Q: The target is a Roadblock/LAMTOR2 domain-containing protein from Pseudanabaenaceae.

Target sequence: MQNEQNLDRQIDQLVQDAPQDGVTPGITKVISAVLKAIAMQLHHSSYYILQAQDGSWLLTTLSNNNSPEVEKNVVYAYCSKTAANLERLKLGDHNLVCAETGIIEILFRLVGLKEVDSLILFDKSTDTQRGMEISRGELQGLCEKQMKKLKNTQRKLK

Starting minibinder: MWRRVFTRRVGSLSQREIFSLFLSEEDFEEYERNGEEVARIAEELAADAEQRFASEEGDGSVRIRR

This is the structural model for those sequences.
Amino acid sequence: MQNEQNLDRQIDQLVQDAPQDGVTPGITKVISAVLKAIAMQLHHSSYYILQAQDGSWLLTTLSNNNSPEVEKNVVYAYCSKTAANLERLKLGDHNLVCAETGIIEILFRLVGLKEVDSLILFDKSTDTQRGMEISRGELQGLCEKQMKKLKNTQRKLK
Amino acid sequence: MWRRVFTRRVGSLSQREIFSLFLSEEDFEEYERNGEEVARIAEELAADAEQRFASEEGDGSVRIRR
Repeated sequence: MQNEQNLDRQIDQLVQDAPQDGVTPGITKVISAVLKAIAMQLHHSSYYILQAQDGSWLLTTLSNNNSPEVEKNVVYAYCSKTAANLERLKLGDHNLVCAETGIIEILFRLVGLKEVDSLILFDKSTDTQRGMEISRGELQGLCEKQMKKLKNTQRKLK
Repeated sequence: MWRRVFTRRVGSLSQREIFSLFLSEEDFEEYERNGEEVARIAEELAADAEQRFASEEGDGSVRIRR
């Protein structure tokens, strides 16, 4: 209930931040429906992301111990500032900050980050060993499907 | 088991650049000419998507824990 209202406010902000060119705000609403559906499955409406001062995200490359040639590029999101800060300190990179970011913005940025395979969210405040994984490719596919519906509907009215 | 290999930085695209993943320049031009109708259609599609996602039990939100 309160979480959904927060997500709607985040979506409103994303729409307001879109170029006011008559087109992009509406397209943002279509994409946001996908983002909201995913965000409704989570316990928090915002997360901490490790960022550089310029706003770029920290990307971590993982290797599979059983198949070392298999790599996965991930971005981590933490529901606890404490957990995020501990990770920042372990990395020892003084140029990183823990940026609290709304989940709608996180998912929207994720769509465009082709270098990222997955977002890993630690959605339980007391546990950073059990994360939830959101695939960028799957997220992009869902968004693409909705955009295809918009294109098809628009063409039929012509 | 997965282990960290290295880290680096990744920036982001603007909203317009993200939408260019899905729309051609011709699509943008057509949508600009029909902006009010596109907005109406977008509202309908957003509502339909919310309803569909809410009603899909066992929709495989495939989440893999590490």

A: Every structure and binding effect here is a computed estimate, not a measurement.

Q: Is the interaction likely to be reinforced by tyrosine in place of the binder's Phe6 and phenylalanine in place of its Ala46?

A: Yes, likely reinforced, so this candidate becomes the incumbent. In the binder's third helix, Ala46 only grazes the target, whereas phenylalanine lies against the target's Ile11, Lys29, Ser32 and Ala33. Tyr6, on the binder's strand, keeps the same contacts, so filling that surface is the likelier cause.

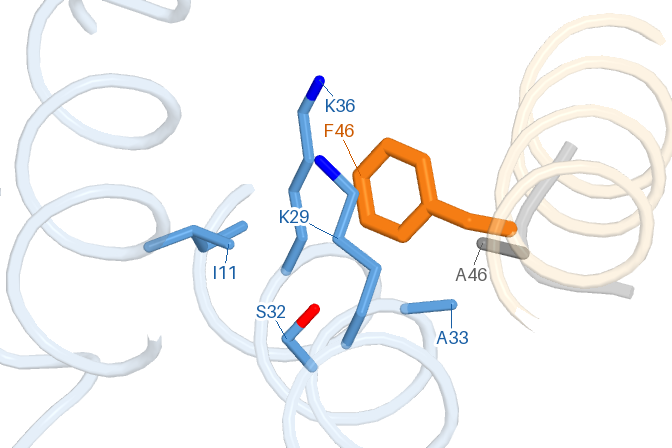
Phenylalanine in place of Ala46 near the target's Ile11, Lys29, Ser32 and Ala33, with the old side chain gray, the new orange and target residues blue. Dashes in these pictures mark polar contacts in a single prediction; the text counts only contacts that most of the models share.

Q: If I introduce serine in place of Thr7, glutamate in place of Asp27 and phenylalanine in place of Tyr31, does predicted binding go down?

A: No, it holds steady, and the incumbent stays. In the second helix, Glu27 preserves the salt bridge to the target's Lys151, which Phe31 also touches. On the strand, Ser7 loses the target's Thr60. These small changes may cancel.

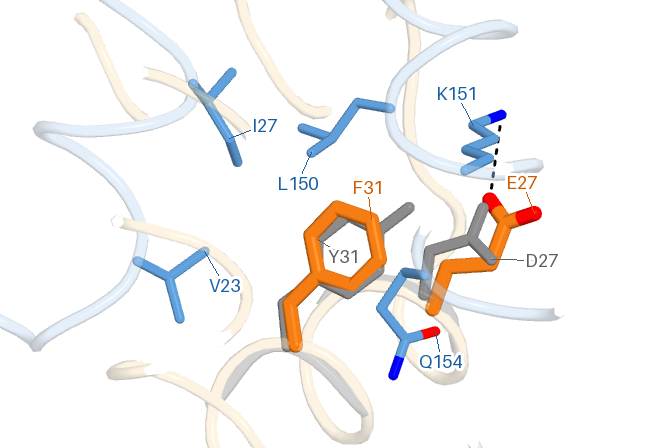
Phenylalanine in place of Tyr31 and glutamate in place of Asp27, near the target's Val23, Ile27, Leu150 and Lys151.

Q: Is a candidate with leucine in place of Val10, glutamate in place of Asp27 and serine in place of Glu44 a predicted improvement?

A: No, roughly equal, so none is kept. At the strand's end, Leu10 retains the backbone hydrogen bond to the target's Trp57 but loses side-chain contact with it. Glu27 preserves the salt bridge, and position 44 makes no lasting contact either way.

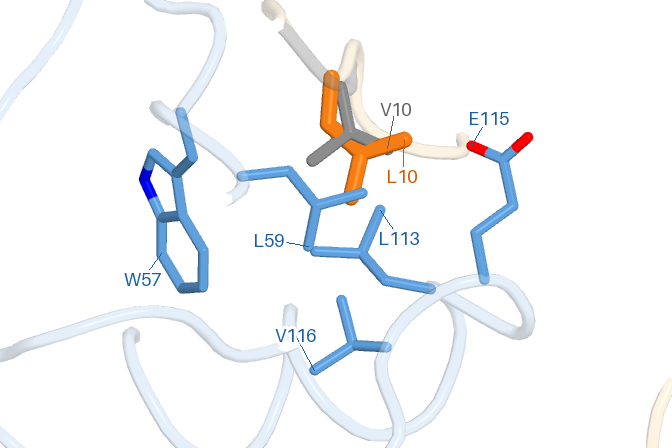
Leucine in place of Val10, near the target's Trp57, Leu59, Leu113 and Glu115.

Q: Are methionine in place of Phe46 and alanine in place of Val62 likely to reinforce the interaction?

A: No, they likely undermine it. Met46 loses the target's Lys29 and Ser32, and Ala62, in a loop, loses the target's Leu142. Both reduce the surface covered, so either could be responsible.

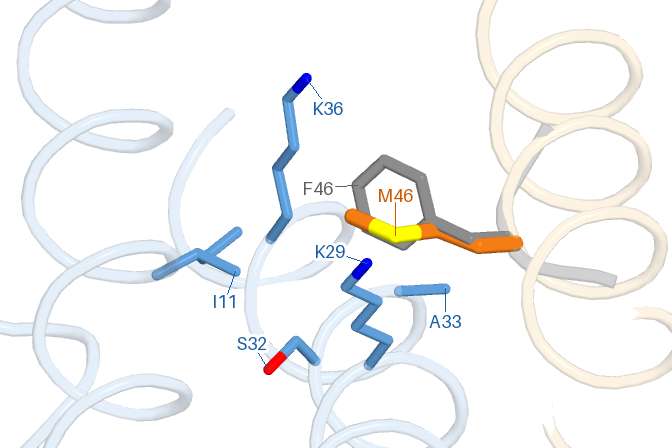
Methionine in place of Phe46, near the target's Ile11, Lys29, Ser32 and Ala33.

Q: With alanine in place of Arg3, leucine in place of Val10 and phenylalanine in place of Val38, does predicted binding go down?

A: Yes, it drops. Ala3 keeps its backbone bond to the target's Ser63, and Leu10 behaves as before. Phe38, in the third helix, adds the target's Val23, Gly26 and Ile27, while the binder's nearby Ile41 and Leu45 each lose a contact. The ring may crowd its neighbours, but the cause is unclear.

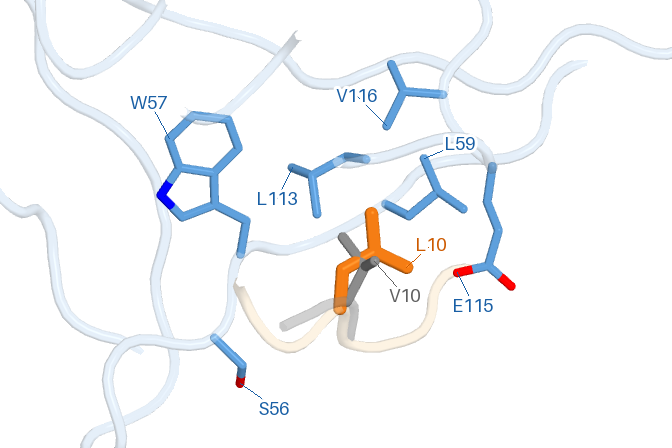
Leucine in place of Val10, beside the target's Trp57, Leu59 and Leu113.

Q: Are tyrosine in place of Ile18 and asparagine in place of Phe22 predicted to improve on the incumbent?

A: No, they are a step backward. Both sit in the first helix. Tyr18 reaches more of the target, including Leu14's backbone. But Phe22 fills a largely hydrophobic site involving the target's Ile31, Val111, Cys143 and Met147, while asparagine only engages the target's Glu144. Vacating that site probably outweighs any gain.

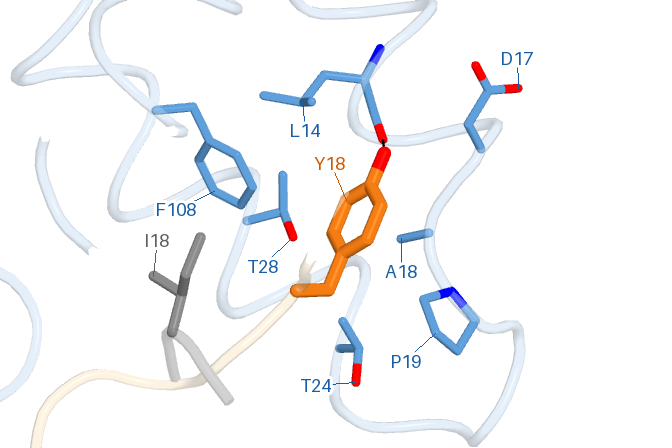
Tyrosine in place of Ile18 near the target's Leu14, Asp17 and Phe108, with the old binder overlaid on the new pose.

Q: Is the interaction likely to be reinforced by arginine in place of Tyr6 and valine in place of Leu13?

A: Yes, likely reinforced, and both carry forward. Arg6 keeps the backbone pairing with the target's Thr61 and adds a salt bridge to its Glu71. Val13, in a loop, touches the target's Gly112 just as leucine does. The new charge pair is the more plausible contributor.

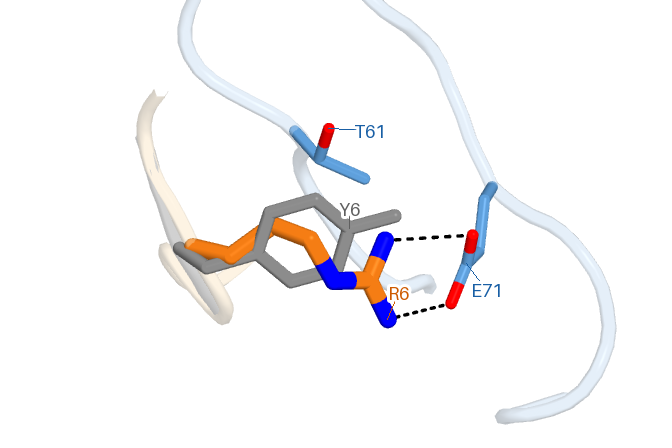
Arginine in place of Tyr6, with the target's Thr61 and Glu71.

Q: If I introduce proline in place of Val10 and arginine in place of Leu21, does predicted binding go down?

A: Yes, it drops sharply. Proline has no backbone amide hydrogen, and the strand's bond to the target's Trp57 disappears. In the first helix, Arg21 bonds to the backbone of the target's Gly112, but gives up hydrophobic contact with its Val111 and approaches its like-charged Lys114. Both substitutions plausibly hurt.

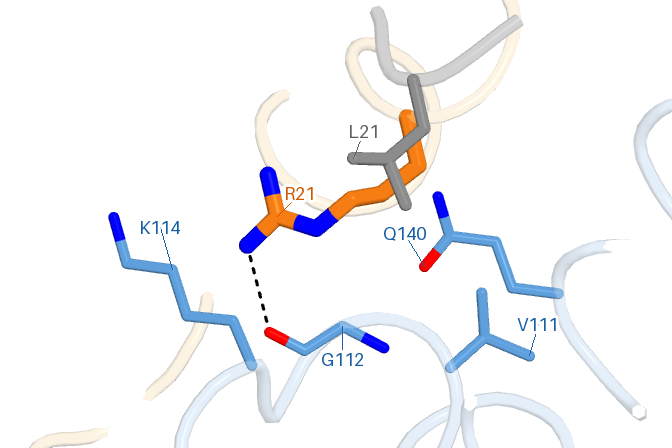
Arginine in place of Leu21, near the target's Val111, Gly112, Lys114 and Gln140.

Q: Is a candidate with tyrosine in place of Arg9 and isoleucine in place of Arg66 a predicted improvement?

A: No, roughly equal, so the incumbent stands. On the strand, Tyr9 trades a salt bridge with the target's Asp93 for a hydrogen bond and added contact with its Ser56, Leu58 and Leu96, perhaps an even exchange. Position 66, at the binder's tail, only brushes the target either way.

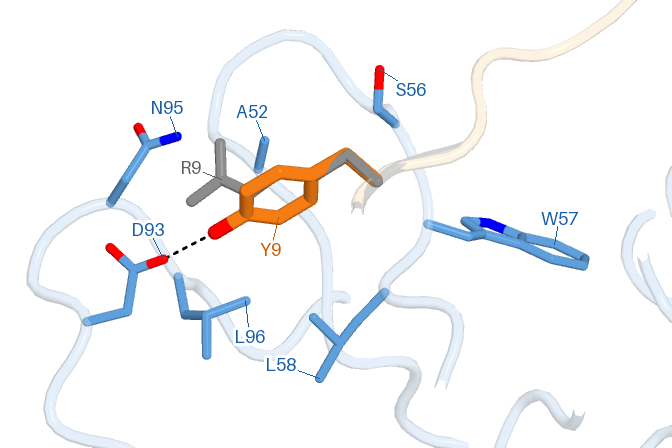
Tyrosine in place of Arg9, near the target's Ser56, Leu58, Asp93 and Leu96.

Q: Are tyrosine in place of Trp2, serine in place of Thr7 and alanine in place of Phe19 likely to reinforce the interaction?

A: Yes, they likely do, making this the incumbent. Yet each touches less: Tyr2, on the strand, loses the target's Lys72, Ser7 loosens from its Leu58 and Thr60, and Ala19, in the first helix, loses its Thr28, Ile31 and Phe108. The binder's Gln15 gains hydrogen bonds to the target's Leu14 backbone and Thr28, so removing the nearby ring may let that helix settle.

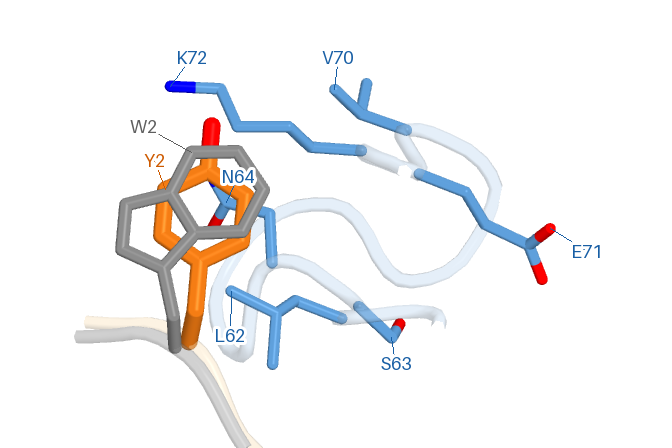
Tyrosine in place of Trp2, near the target's Leu62, Ser63, Asn64 and Lys72.

Q: With phenylalanine in place of Arg8 and glutamine in place of Tyr31, does predicted binding go down?

A: Yes, it drops. Phe8 keeps the strand pairing but forfeits a salt bridge to the target's Glu115. Gln31 hydrogen-bonds to the target's Gln154 but leaves its Leu150. Either the lost charge or the lost hydrophobic contact could matter.

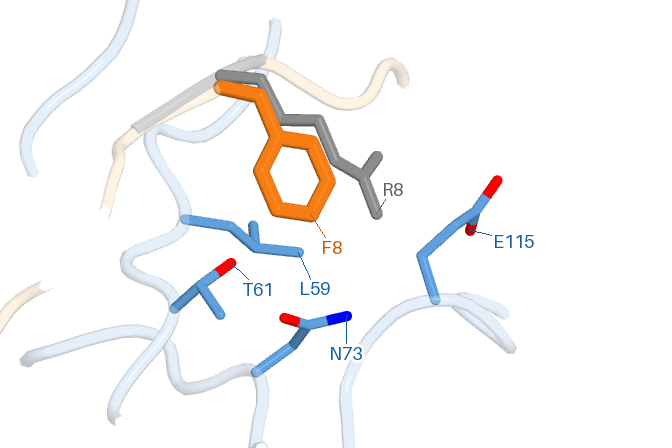
Phenylalanine in place of Arg8, near the target's Leu59, Asn73 and Glu115.

Q: Are valine in place of Arg4, phenylalanine in place of Ala19 and methionine in place of Phe28 predicted to improve on the incumbent?

A: No, they are a step backward. On the strand, Val4 loses the salt bridge to the target's Glu87 and contact with its Leu62 and Tyr76. Phe19 regains its old contacts, but the binder's Gln15 loses its bond to the target's Leu14. Met28, in the second helix, shifts from the target's Val23 to Ile27. No single cause is isolated.

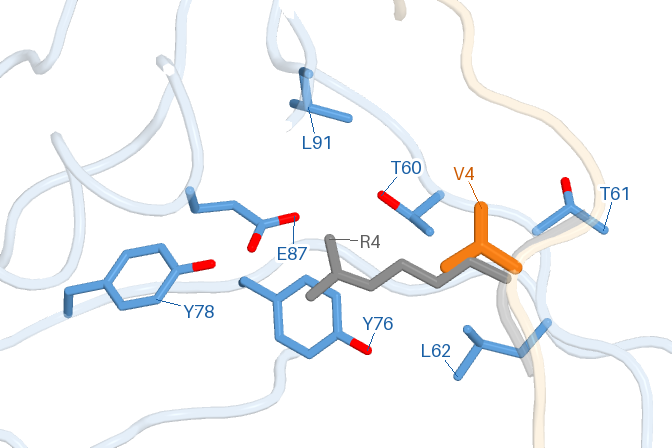
Valine in place of Arg4, near the target's Thr60, Leu62, Tyr76 and Glu87.

Q: Is the interaction likely to be reinforced by methionine in place of Tyr2, leucine in place of Val10 and isoleucine in place of Val62?

A: No, likely left as is, and none is kept. Met2 matches tyrosine's contacts. Leu10 trades side-chain contact with the target's Trp57 for its Leu59 and Val116, and Ile62 adds the target's Ile134, Glu138, Leu139 and Leu142. However, the binder's Arg65 loses a salt bridge to the target's Glu133, possibly offsetting that.

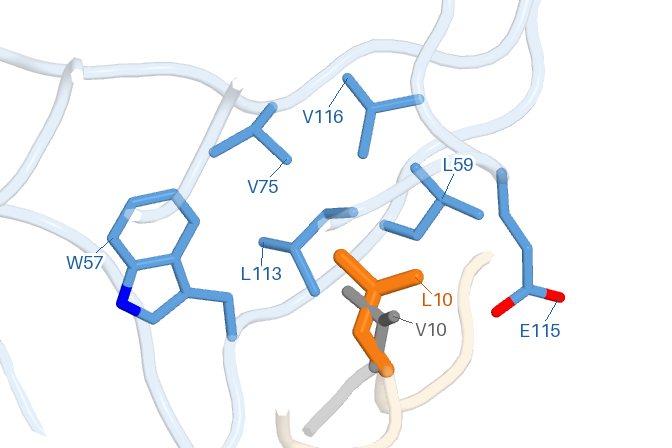
Leucine in place of Val10, among the target's Trp57, Leu59, Leu113 and Val116.

Q: If I introduce asparagine in place of Arg4 and tryptophan in place of Phe46, does predicted binding go down?

A: Yes, it drops. Trp46 keeps phenylalanine's contacts and adds the target's Lys36. Asn4, like valine, loses the target's Glu87, Leu62 and Tyr76, making the missing arginine the stronger suspect.

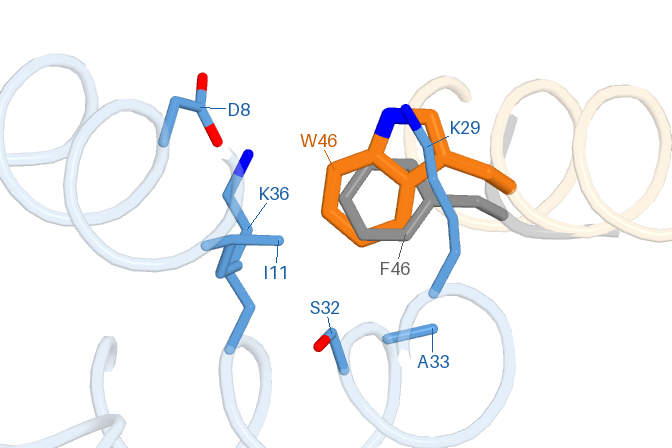
Tryptophan in place of Phe46, near the target's Ile11, Lys29, Ala33 and Lys36.

Q: Is a candidate with methionine in place of Leu23 and proline in place of Glu50 a predicted improvement?

A: No, roughly equal, so the incumbent remains. Met23, in a loop, exchanges the target's Met147 and Lys151 for its Val23. In the third helix, Pro50 gives up a salt bridge to the target's Lys36 but removes a negative charge near its Glu4 and Asp8. Those effects may balance.

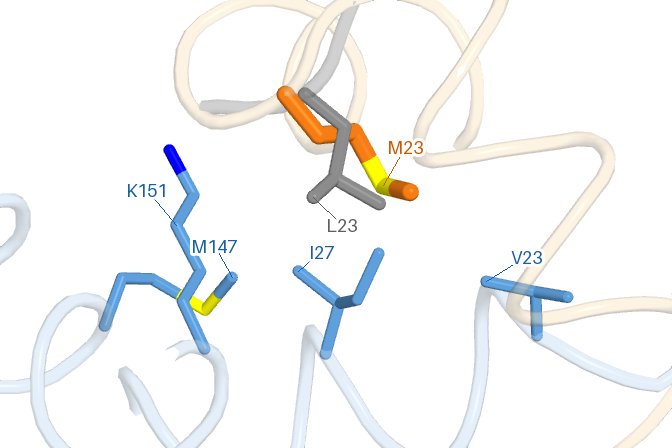
Methionine in place of Leu23, near the target's Val23, Ile27, Met147 and Lys151.

Q: Are threonine in place of Ser7, phenylalanine in place of Ala19 and alanine in place of Phe46 likely to reinforce the interaction?

A: No, they likely undermine it severely. Thr7 and Phe19 recover their original contacts, but the binder's Gln15 loses its bond to the target's Thr28. Ala46 abandons the target's Ile11, Ser32 and Ala33. The size of the drop suggests that the ring at 46 matters, though the other reversions may contribute.

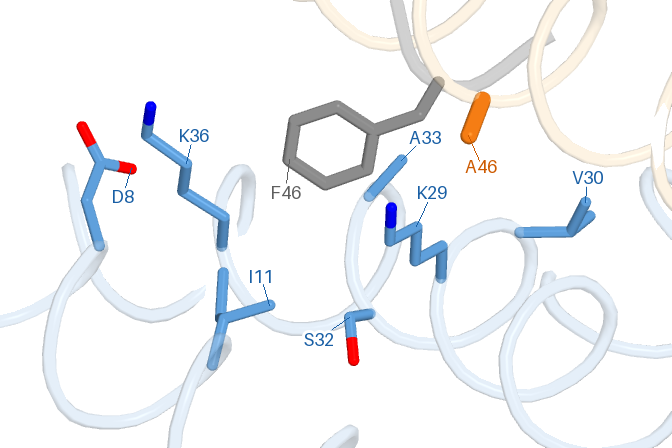
Alanine in place of Phe46, near the target's Ile11, Lys29, Ser32 and Ala33.

Q: With glutamate in place of Asp27, phenylalanine in place of Tyr31 and asparagine in place of Glu50, does predicted binding go down?

A: No, it goes up, and all three carry forward. Asp27 has no lasting contact in the incumbent, while the longer glutamate forms a salt bridge with the target's Lys151. Phe31 adds the target's Ile27 and Lys151. Asn50 hydrogen-bonds to the target's Lys36 without bringing charge near its Glu4 and Asp8. The first two appear in an earlier, neutral candidate, so Asn50 or the changed background may make the difference.

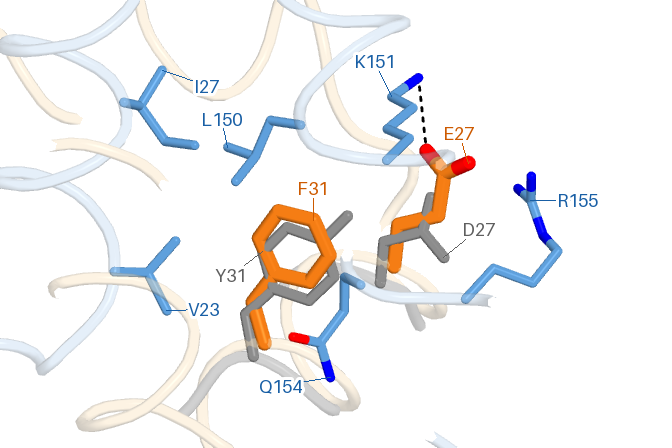
Phenylalanine in place of Tyr31 and glutamate in place of Asp27, beside the target's Ile27, Leu150, Lys151 and Gln154.

Q: Are tyrosine in place of Met1, tyrosine in place of Arg8 and methionine in place of Phe22 predicted to improve on the incumbent?

A: No, they are a large step backward. Tyr1, at the binder's tip, adds contact with the target's Asn65. But Tyr8 loses the salt bridge to the target's Glu115, and Met22 loses its Val111 and Gln140 while gaining its Ile27. Both losses echo earlier setbacks at these positions.

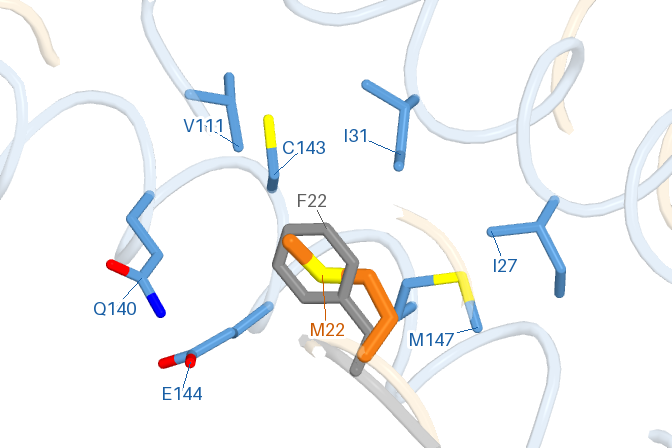
Methionine in place of Phe22, near the target's Ile31, Val111, Gln140 and Met147.

Q: Which design comes out best?

A: The incumbent carrying Glu27, Phe31 and Asn50, which is predicted to bind far better than the start, with a confidently modelled interface.

Its sequence: MYRRVRSRRVGSVSQREIASLFLSEEEFEEFERNGEEVARIAEELFADANQRFASEEGDGSVRIRR

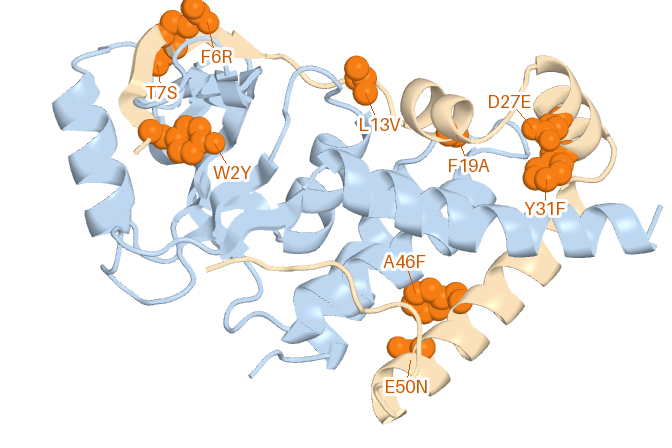
The final complex, with the target pale blue, the binder pale orange and side chains that differ from the start as orange spheres.

Q: What does this target want from a binder?

A: The predictions favor a strand paired backbone to backbone with the target's Trp57, Leu59, Thr61 and Ser63, with arginines at binder positions 4, 6 and 8 meeting the target's Glu87, Glu71 and Glu115. On the binder's helices, they favor phenylalanine at 22, 31 and 46, hydrophobic Leu21, small Ala19, Glu27 reaching the target's Lys151, and neutral Asn50 beside its Lys36.

They argue against proline at binder position 10, positive charge at 21, removing Arg4 or Arg8, and giving up the rings at 22 or 46. Extra contact alone does not reliably help. Because substitutions come in groups, each preference for a single position remains an inference.